# Reshaping a minibinder for an archaeal SWIM-type domain-containing protein

The target is a SWIM-type domain-containing protein from Archaea.

Target sequence: MGLERMSQKAFKLVKQGRVVKMDNDRYEVVGDHGIYTVARNNAGKLHCTCQGFQTRGRCSHVVAVMIYEAERRRRRKKDVEEKWWNMGEF

Starting minibinder: QNNAIDIFIDFILNVVQELLNQEDDDLVDVIEQLFKLLKELSGDGKLDSKSLTKKLEKIEKKSKKLSKKSKKIIKAFFKDFQDLIKAAQ

The two are predicted to dock like this:
Amino acid sequence: MGLERMSQKAFKLVKQGRVVKMDNDRYEVVGDHGIYTVARNNAGKLHCTCQGFQTRGRCSHVVAVMIYEAERRRRRKKDVEEKWWNMGEF
Amino acid sequence: QNNAIDIFIDFILNVVQELLNQEDDDLVDVIEQLFKLLKELSGDGKLDSKSLTKKLEKIEKKSKKLSKKSKKIIKAFFKDFQDLIKAAQ
């Protein structure tokens, strides 16, 4: 795996429909090399089961869940299915 | 220099998480600007303190519509991020 930038990788995951919401606090993210669990703890912080998160405290999977949740709020605010990655400013 | 970029990324991700925990319908525009800032920091890895400062000002301006709690989160982030910019120079 190359040293691809975390945010660009995360937008790709969301665009490809690889973020699955399981309940209010738990998600599964289908990566290139496995399925990872992203879960919100009692402090409201998202954590991931992947090696990158365990090592660095951040990963593209957590960022993908954040993008997914932000996009859900965009849909609620606008009656359109326009996506951030299609707006040309990313 | 790359270490500073990683710290900036962590700050941005933390504030996005805090904002997403809020019940504020106006957050989307601010979060979008934070992701744009994240994308720029994730690119070539160049830091320009003037450009970062201008982007922070734009984010703060867009935060005027937010709840008092959300505005407090943004204000704390802005202060910490500016302090980090100074330390990275």

Every structure and every change in binding described here is a computer prediction, not a measurement.

## Trial 1: D83A

The swap D83A is computed against the parent, meaning the best design so far, and is flat for binding. Binder residue 83 lies in helix 4 and makes no lasting contact with the target as either aspartate or alanine, so its charge probably matters little to the interface. The starting design remains the parent.

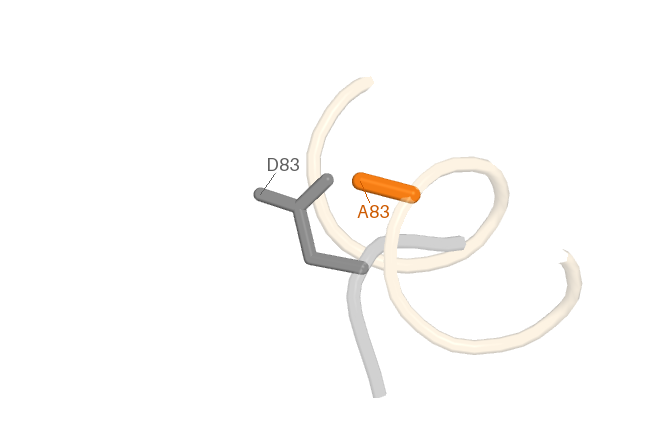
D83A, with the old side chain gray and the new one orange; target residues, blue in close-ups, are too distant to appear here. These views use one predicted model apiece and draw its polar contacts as dashes; a bond that most other predictions lack is treated as absent in the text.

## Trial 2: L13V, L20I, D25G

In the L13V, L20I, D25G variant, predicted recognition of the target is far poorer than in the parent. In the parent's helix 1, Leu13 rests against target Arg58 and Met66, and Leu20 against target Met66 and Ala70. Its Asp25, in helix 2, forms a salt bridge with target Arg76.

The variant cannot be placed reliably on the target. Valine and isoleucine branch close to the backbone and may fit poorly where leucine sat, while glycine removes a charge and tends to loosen helices. Any of these could be responsible, and none is kept.

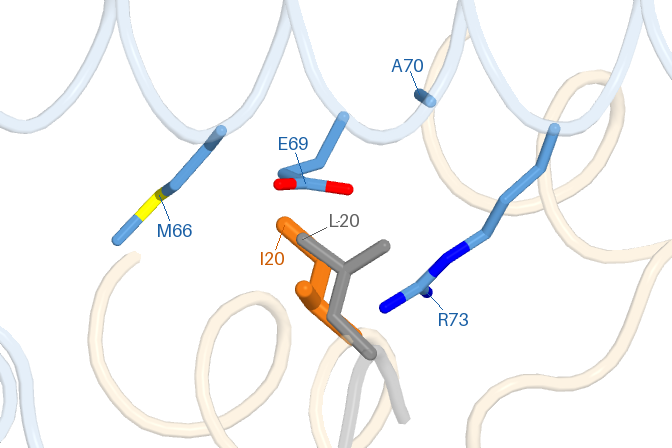
L20I beside target Met66, Glu69, Ala70 and Arg73.

## Trial 3: Q17T, S42R

The expected effect of Q17T and S42R on affinity is strongly detrimental. Binder Gln17, in helix 1, hydrogen-bonds to the backbone of target Leu46 and lies against that residue and Met66. Binder Ser42, in helix 2, has no steady partner.

No dependable complex emerges for the variant. Threonine may be too short to reach the target backbone, or arginine may bring unwelcome bulk and charge, but the trial cannot separate the two. The parent stands.

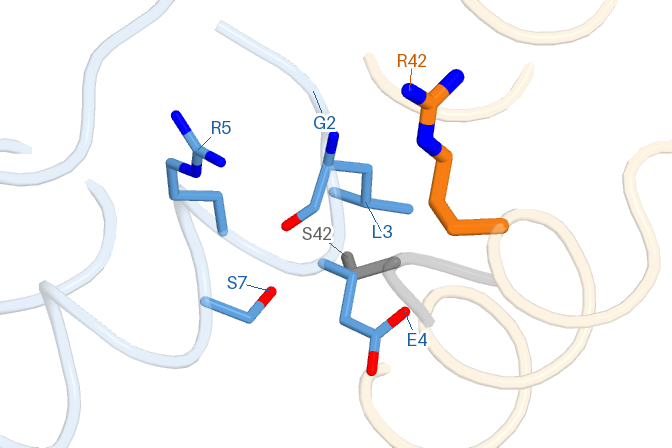
S42R near target Gly2, Leu3, Glu4, Arg5 and Ser7.

## Trial 4: N21G, V28Q, F35W

With N21G, V28Q and F35W, the modelled association seems to deteriorate sharply. The parent's Asn21, at the end of helix 1, hydrogen-bonds to the backbone of target Gly44. In its helix 2, Val28 leans on target Arg73, Arg74 and Trp84, and Phe35 on target Ile67, Trp84 and Phe90.

The swaps remove a hydrogen-bonding side chain, make a nonpolar one polar and enlarge an aromatic one. With the variant's position uncertain, the loss cannot be assigned among them. All are dropped.

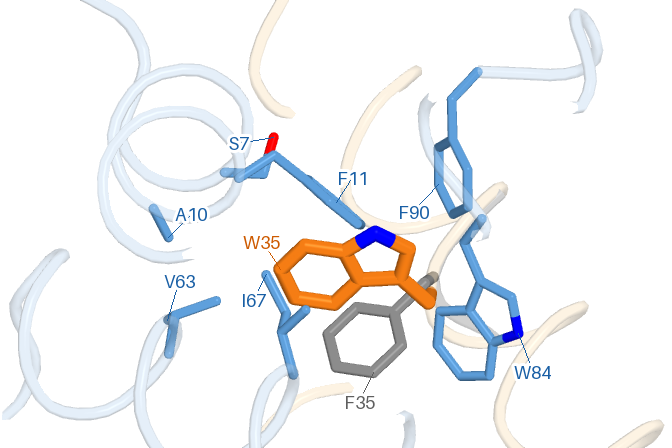
F35W, laid onto the parent's pose, among target Phe11, Val63, Ile67, Trp84 and Phe90.

## Trial 5: D6H

The binder is changed by D6H, and no net effect on binding is predicted. Asp6, in binder helix 1, forms a salt bridge with target Arg58. Histidine hydrogen-bonds to the same arginine and also touches target Leu3, which may make up for the lost charge pair. The parent keeps Asp6.

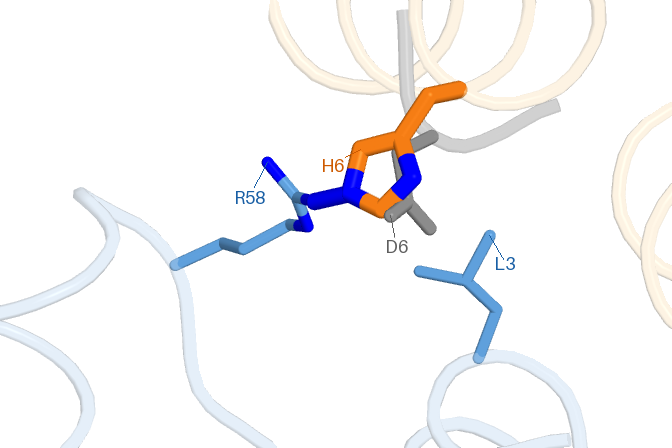
D6H with target Leu3 and Arg58.

## Trial 6: L20F

Computed against the parent, L20F is strongly negative for binding. Binder Leu20 fits against target Met66 and Ala70 while its backbone hydrogen-bonds to target Arg73. With phenylalanine there, the binder has no convincing placement. Since this swap comes alone, it shows that hydrophobicity is not enough at position 20: the rigid ring is probably too large or the wrong shape. Leu20 stays.

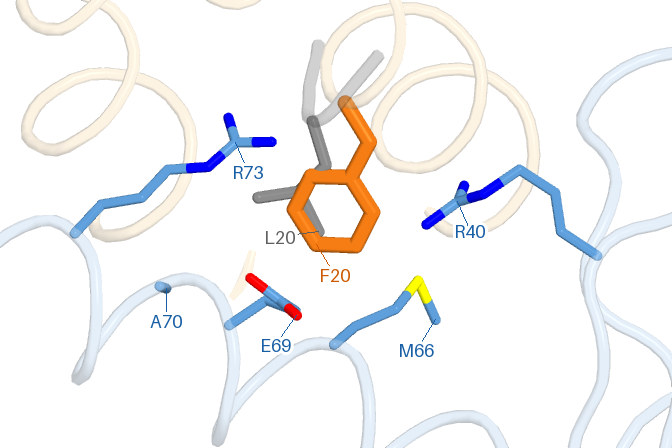
L20F among target Arg40, Met66, Glu69, Ala70 and Arg73.

## Trial 7: D24N, F35D, L41F

In the D24N, F35D, L41F variant, recognition is predicted to be much poorer than in the parent. Binder Asp24, in a loop, only grazes target Arg73, and binder Leu41, in helix 2, has no stable contact.

The variant yields no trustworthy complex. F35D is the likeliest cause, because it would put a charge against nonpolar target Ile67, Trp84 and Phe90, and stripping water from a carboxylate is costly. The other swaps cannot be cleared, however, and the set is discarded.

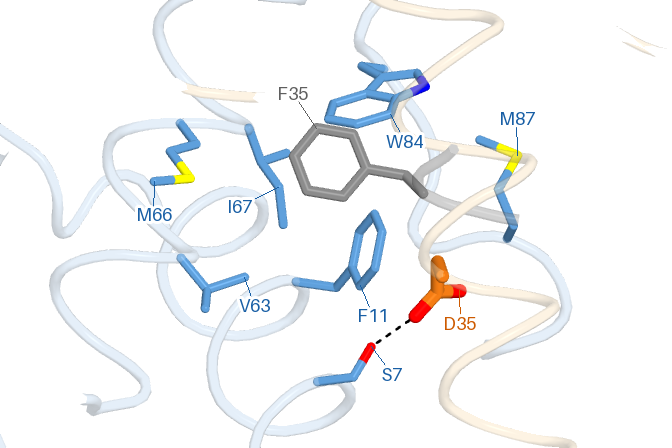
F35D near target Phe11, Val63, Met66, Ile67 and Trp84.

## Trial 8: L13F

The predicted effect of L13F on affinity is severely detrimental. Binder Leu13 nestles against target Arg58 and Met66, whereas the phenylalanine variant finds no reliable binding position. As at position 20, a site that accommodates leucine appears unable to take an aromatic ring. The parent is unchanged.

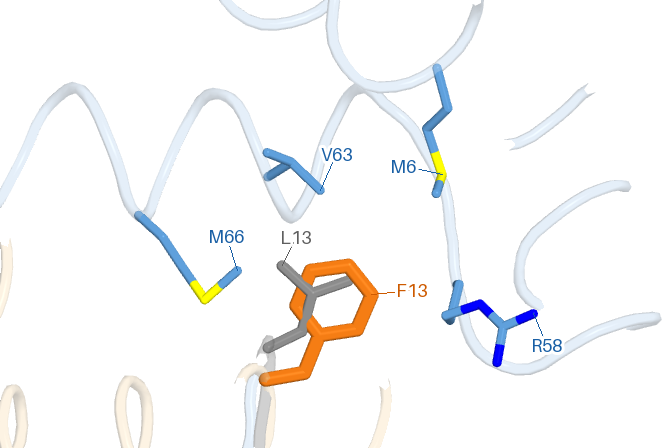
L13F among target Met6, Arg58, Val63 and Met66.

## Trial 9: Q17E

With Q17E, the modelled association seems to improve greatly. Glutamate has nearly the shape of glutamine, and binder Glu17 keeps both a hydrogen bond to the backbone of target Leu46 and the contact with target Met66. It now packs against target Lys45 instead of Leu46. A carboxylate is a good hydrogen-bond acceptor and may also benefit from the lysine's nearby positive charge.

The whole binder shifts as well, so the gain may not be purely local. Its Ile5 meets target Glu4, and its Asp6 gives up the salt bridge with target Arg58 to touch target Leu3 and hydrogen-bond to that residue's backbone. The salt bridge from binder Asp26 to target Lys77 is also lost. This variant becomes the parent.

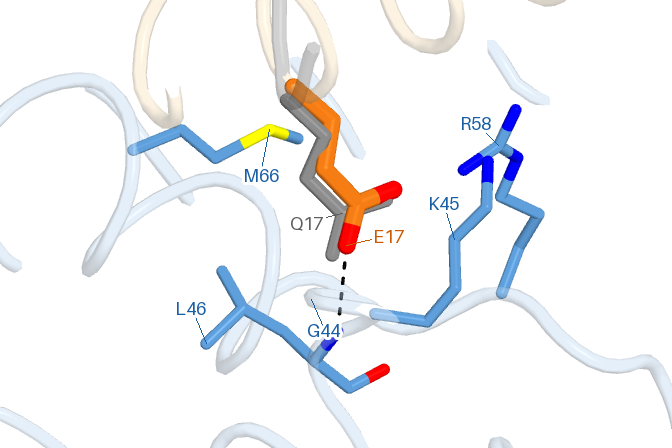
Q17E with target Gly44, Lys45, Leu46, Arg58 and Met66.

## Trial 10: F35L, S42A

The binder is changed by F35L and S42A, and what follows is a predicted enhancement of binding. In the shifted parent, Phe35 touches target Phe11, Met66, Ile67 and Ala70; leucine retains only Ile67. Binder Ala42, like the serine it replaces, sits against target Glu4 and hydrogen-bonds through its backbone to target Gln8.

Elsewhere, binder Leu13 leaves target Met66, and binder Gln22 loses its backbone hydrogen bond to target Arg73. These thinner contacts do not explain the gain. Leucine may fit with less strain, or alanine may steady helix 2. Both swaps are carried forward.

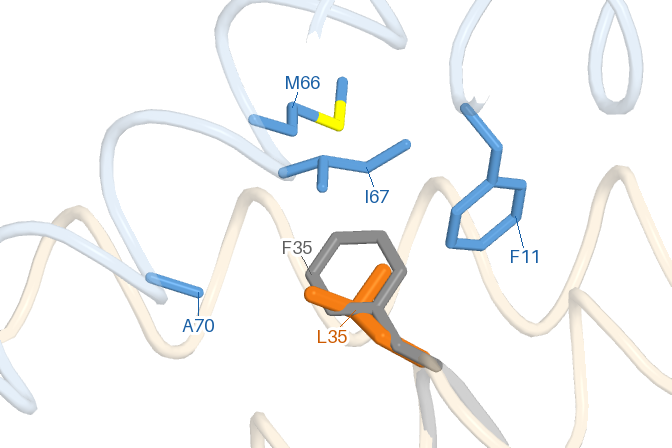
F35L beside target Phe11, Met66, Ile67 and Ala70.

## Trial 11: L20H

Computed against the new parent, L20H is heavily negative for binding. Binder Leu20 now packs against target Met66, Glu69 and Arg73. Histidine touches target Glu69 and Ala70 and hydrogen-bonds to Arg73 and the Met66 backbone. Binder Val28 and Asp29 also gain contacts with target Lys77, the latter a salt bridge.

The added polar interactions apparently cannot repay the loss of leucine's nonpolar fit against the methionine. More contacts need not mean a better interface, and the swap is rejected.

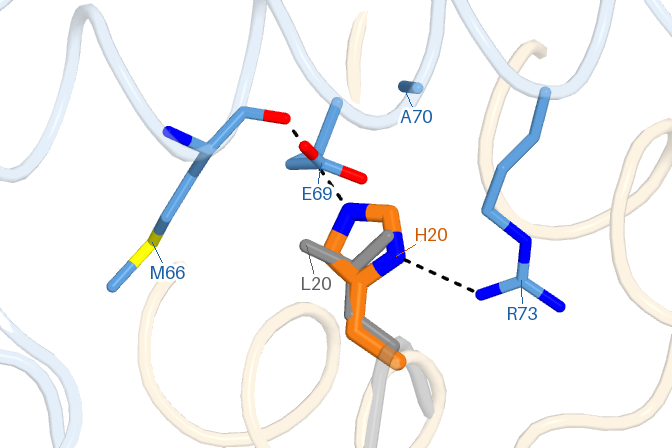
L20H against target Met66, Glu69, Ala70 and Arg73.

## Trial 12: L20K, G45F

In the L20K, G45F variant, computed recognition falls far below that of the parent. Lysine brings a charge to the site where binder Leu20 covers target Met66, close to the positive target Arg73. Phenylalanine replaces binder Gly45, a loop residue that only brushes target Glu4 but may need its flexibility.

The variant's placement is too uncertain to interpret. Earlier trials cast suspicion on L20K, though G45F may contribute. Neither is kept.

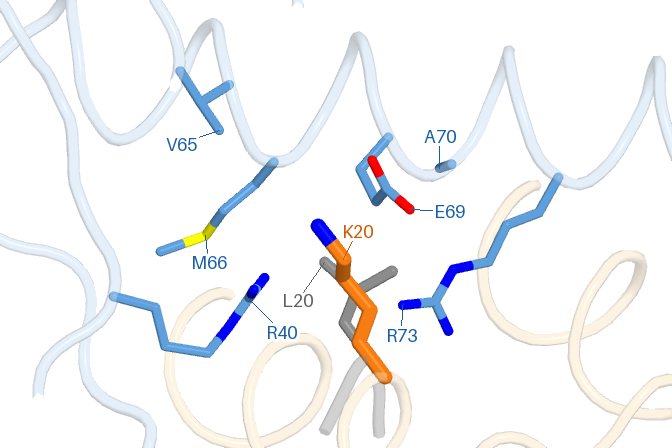
L20K, superimposed on the parent's pose, near target Arg40, Met66, Glu69, Ala70 and Arg73.

## Trial 13: D6M, D10M

No effect on affinity is expected from D6M with D10M. In the parent's helix 1, Asp6 hydrogen-bonds to the backbone of target Leu3 and Glu4 but sits near the like charge of Glu4, while Asp10 forms a salt bridge with target Arg58. The methionines lose these bonds, with binder Met10 still resting on target Leu3 and binder Met6 scarcely reaching it.

Binder Leu13 moves from target Arg58 to Met66, and binder Asn14 also releases Arg58. In exchange, binder Glu17 gains a salt bridge to target Lys45, and binder Asn21 a hydrogen bond to target Arg40. Gains and losses plausibly cancel, and the parent stays.

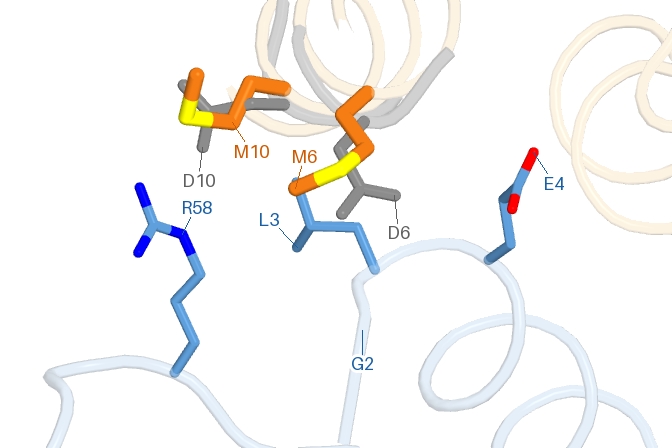
D6M and D10M with target Gly2, Leu3, Glu4 and Arg58.

## Trial 14: L38M, A42L, G43A

With L38M, A42L and G43A, the predicted association seems to hold. In binder helix 2, Met38 keeps leucine's contact with target Phe11 but loses Ser7, while the larger Leu42 spreads over target Glu4, Ser7, Gln8 and Phe11 without the earlier backbone hydrogen bond. Binder loop residue 43 loses a faint contact with target Gln8, and binder Val16 parts from target Met66. This region appears to tolerate repacking without profiting from it, and the swaps are not adopted.

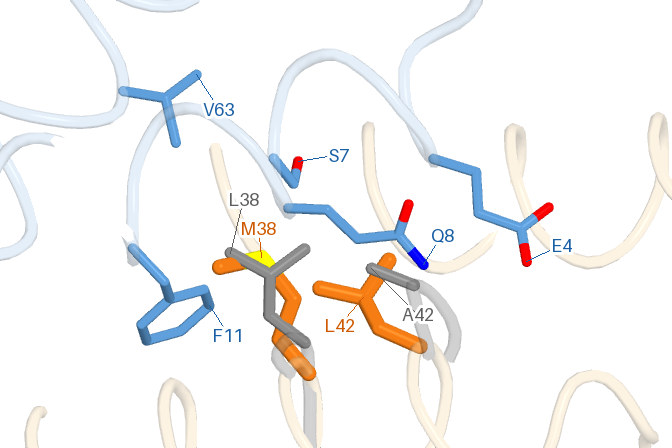
A42L and L38M facing target Glu4, Ser7, Gln8, Phe11 and Val63.

## Trial 15: V16L, L41N

The binder is changed by V16L and L41N, and the predicted result is impaired binding. Residue 16, in binder helix 1, meets target Met66 as either valine or leucine. Binder Asn41 loses leucine's slight contact with target Glu4.

Binder Asn21 and Gln22 gain hydrogen bonds to target Arg40 and Arg73, but binder Ile5 and Leu38 lose their packing on target Glu4 and Ser7. The larger residue 16 may tilt the binder, or asparagine, a poor helix former, may weaken helix 2. Both swaps are dropped.

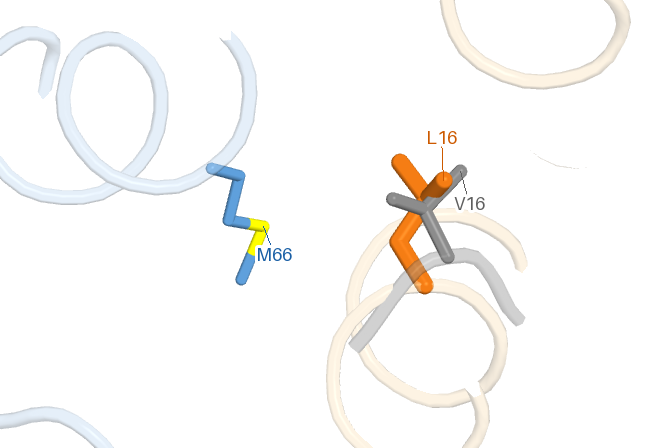
V16L next to target Met66.

## Trial 16: D6E, N21V, E23A

Computed against the parent, the combination of D6E, N21V and E23A is flat for binding. Binder Glu6 preserves the hydrogen bonds to the backbone of target Leu3 and Glu4 and additionally reaches Gly2. Binder Val21 lies against target Gly44 and Lys45 but lacks asparagine's hydrogen bond, and binder loop residue 23 still only skims target Arg73.

Binder Ile5 loses target Glu4, and binder Glu17 loses its hold on target Leu46 and Met66. The new packing may offset these losses. The parent is retained.

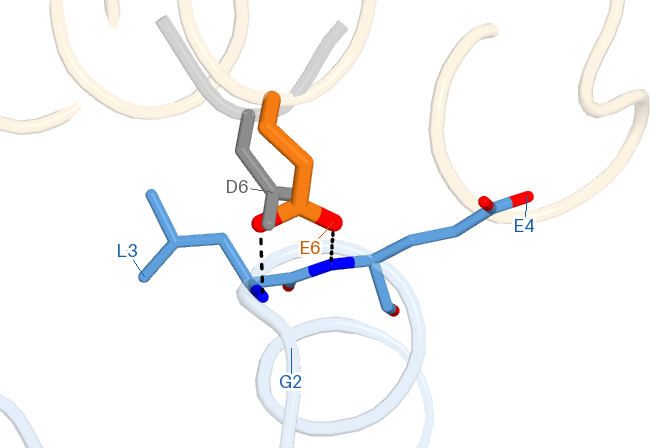
D6E beside target Gly2, Leu3 and Glu4.

## Trial 17: E40D

In the E40D variant, predicted recognition is about equal to that of the parent. Neither acid at this position in binder helix 2 engages the target consistently, so shortening the side chain while keeping its charge probably changes little. Glu40 stays.

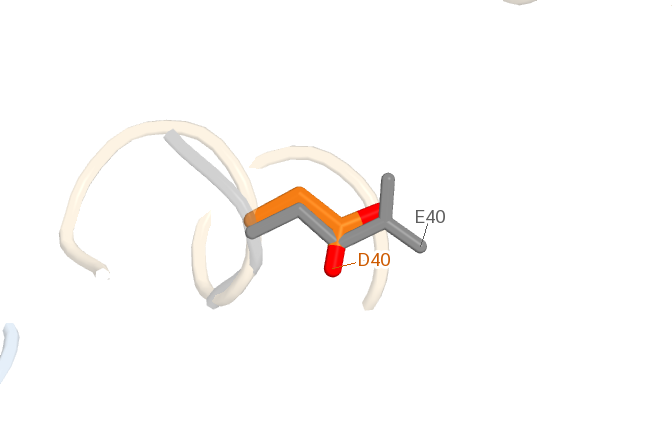
E40D, with no target residue near enough to be drawn.

## Trial 18: E23D, Q33D, L34I

The expected effect of E23D, Q33D and L34I on affinity is beneficial. Binder Glu23 has only a glancing contact with target Arg73, and Asp23 has no steady one. Residues 33 and 34, in binder helix 2, lack steady target contacts both before and after.

The gain therefore seems indirect. Binder Gln22 recovers its backbone hydrogen bond to target Arg73, and binder Val28 adds packing against target Lys77, perhaps because the loop and helix 2 settle differently. No single swap can be credited, and all three are kept.

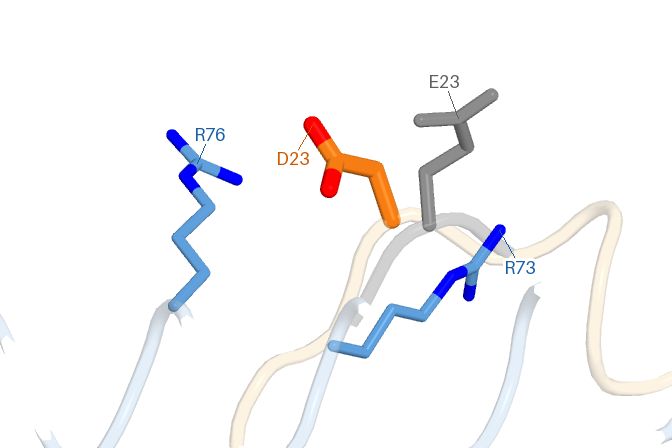
E23D near target Arg73 and Arg76.

## Trial 19: D10A, L35K

With D10A and L35K, the modelled association seems to deteriorate severely. Alanine cannot form the salt bridge that binder Asp10 makes with target Arg58, and lysine puts a charge where binder Leu35 meets target Ile67. The variant has no well-defined position on the target.

Asp10 was replaced without net cost in trial 13, which points toward L35K, although methionine offered packing there that alanine may not. Neither swap is kept.

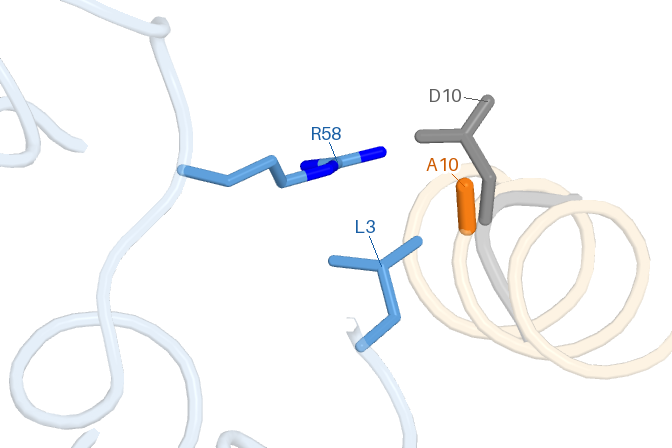
D10A, laid onto the parent's pose, with target Leu3 and Arg58.

## The final design

The best design is the variant from trial 18, which carries Q17E, E23D, Q33D, L34I, F35L and S42A. It is predicted to bind far better than the starting design, and its interface is modelled with confidence.

Final sequence: QNNAIDIFIDFILNVVEELLNQDDDDLVDVIEDILKLLKELAGDGKLDSKSLTKKLEKIEKKSKKLSKKSKKIIKAFFKDFQDLIKAAQ

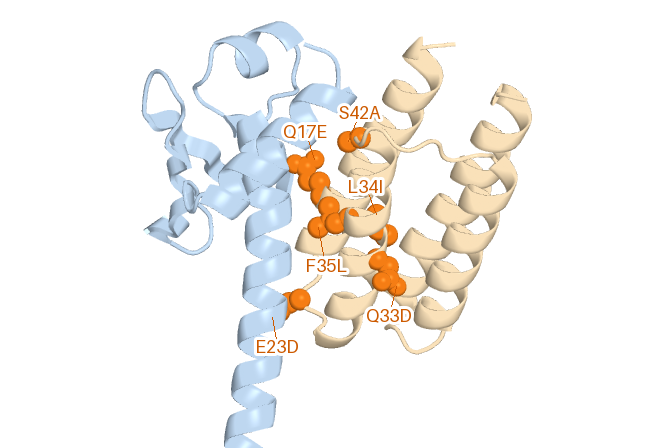
The final complex, with the target pale blue, the binder pale orange and the side chains that differ from the start as orange spheres.

## What this target wants from a binder

The predictions favor two binder helices that lay aliphatic side chains on the target helix bearing Val63, Met66 and Ile67. Binder Leu13, Val16, Leu20 and Leu35 form this core. Phenylalanine is very costly at 13 or 20, as is histidine at 20, and every variant lacking Leu20 fares far worse. Tryptophan or a charge at 35 and leucine at 16 are also best avoided, though each was tested only alongside other swaps.

Around the core, the clearest preference is for glutamate at binder position 17, beside target Lys45 and the Leu46 backbone. On one flank, binder Val28 packs against target Arg73, Arg74 and Lys77, while binder Asp29 and Glu32 pair with Arg74. On the other, binder Asp6 and Asp10 meet the target's N-terminal backbone and Arg58, and binder Leu38, Lys39 and Ala42 cover the target's first helix.

Binder positions 6, 10, 21, 38 and 42 accept some alternatives at no net predicted cost, and the favored combination of Asp23, Asp33 and Ile34 makes no steady target contact at all. Overall, the predictions favor keeping the core aliphatic and modest in size, setting acidic side chains near the target's basic rim, and seeking further gains around the edges.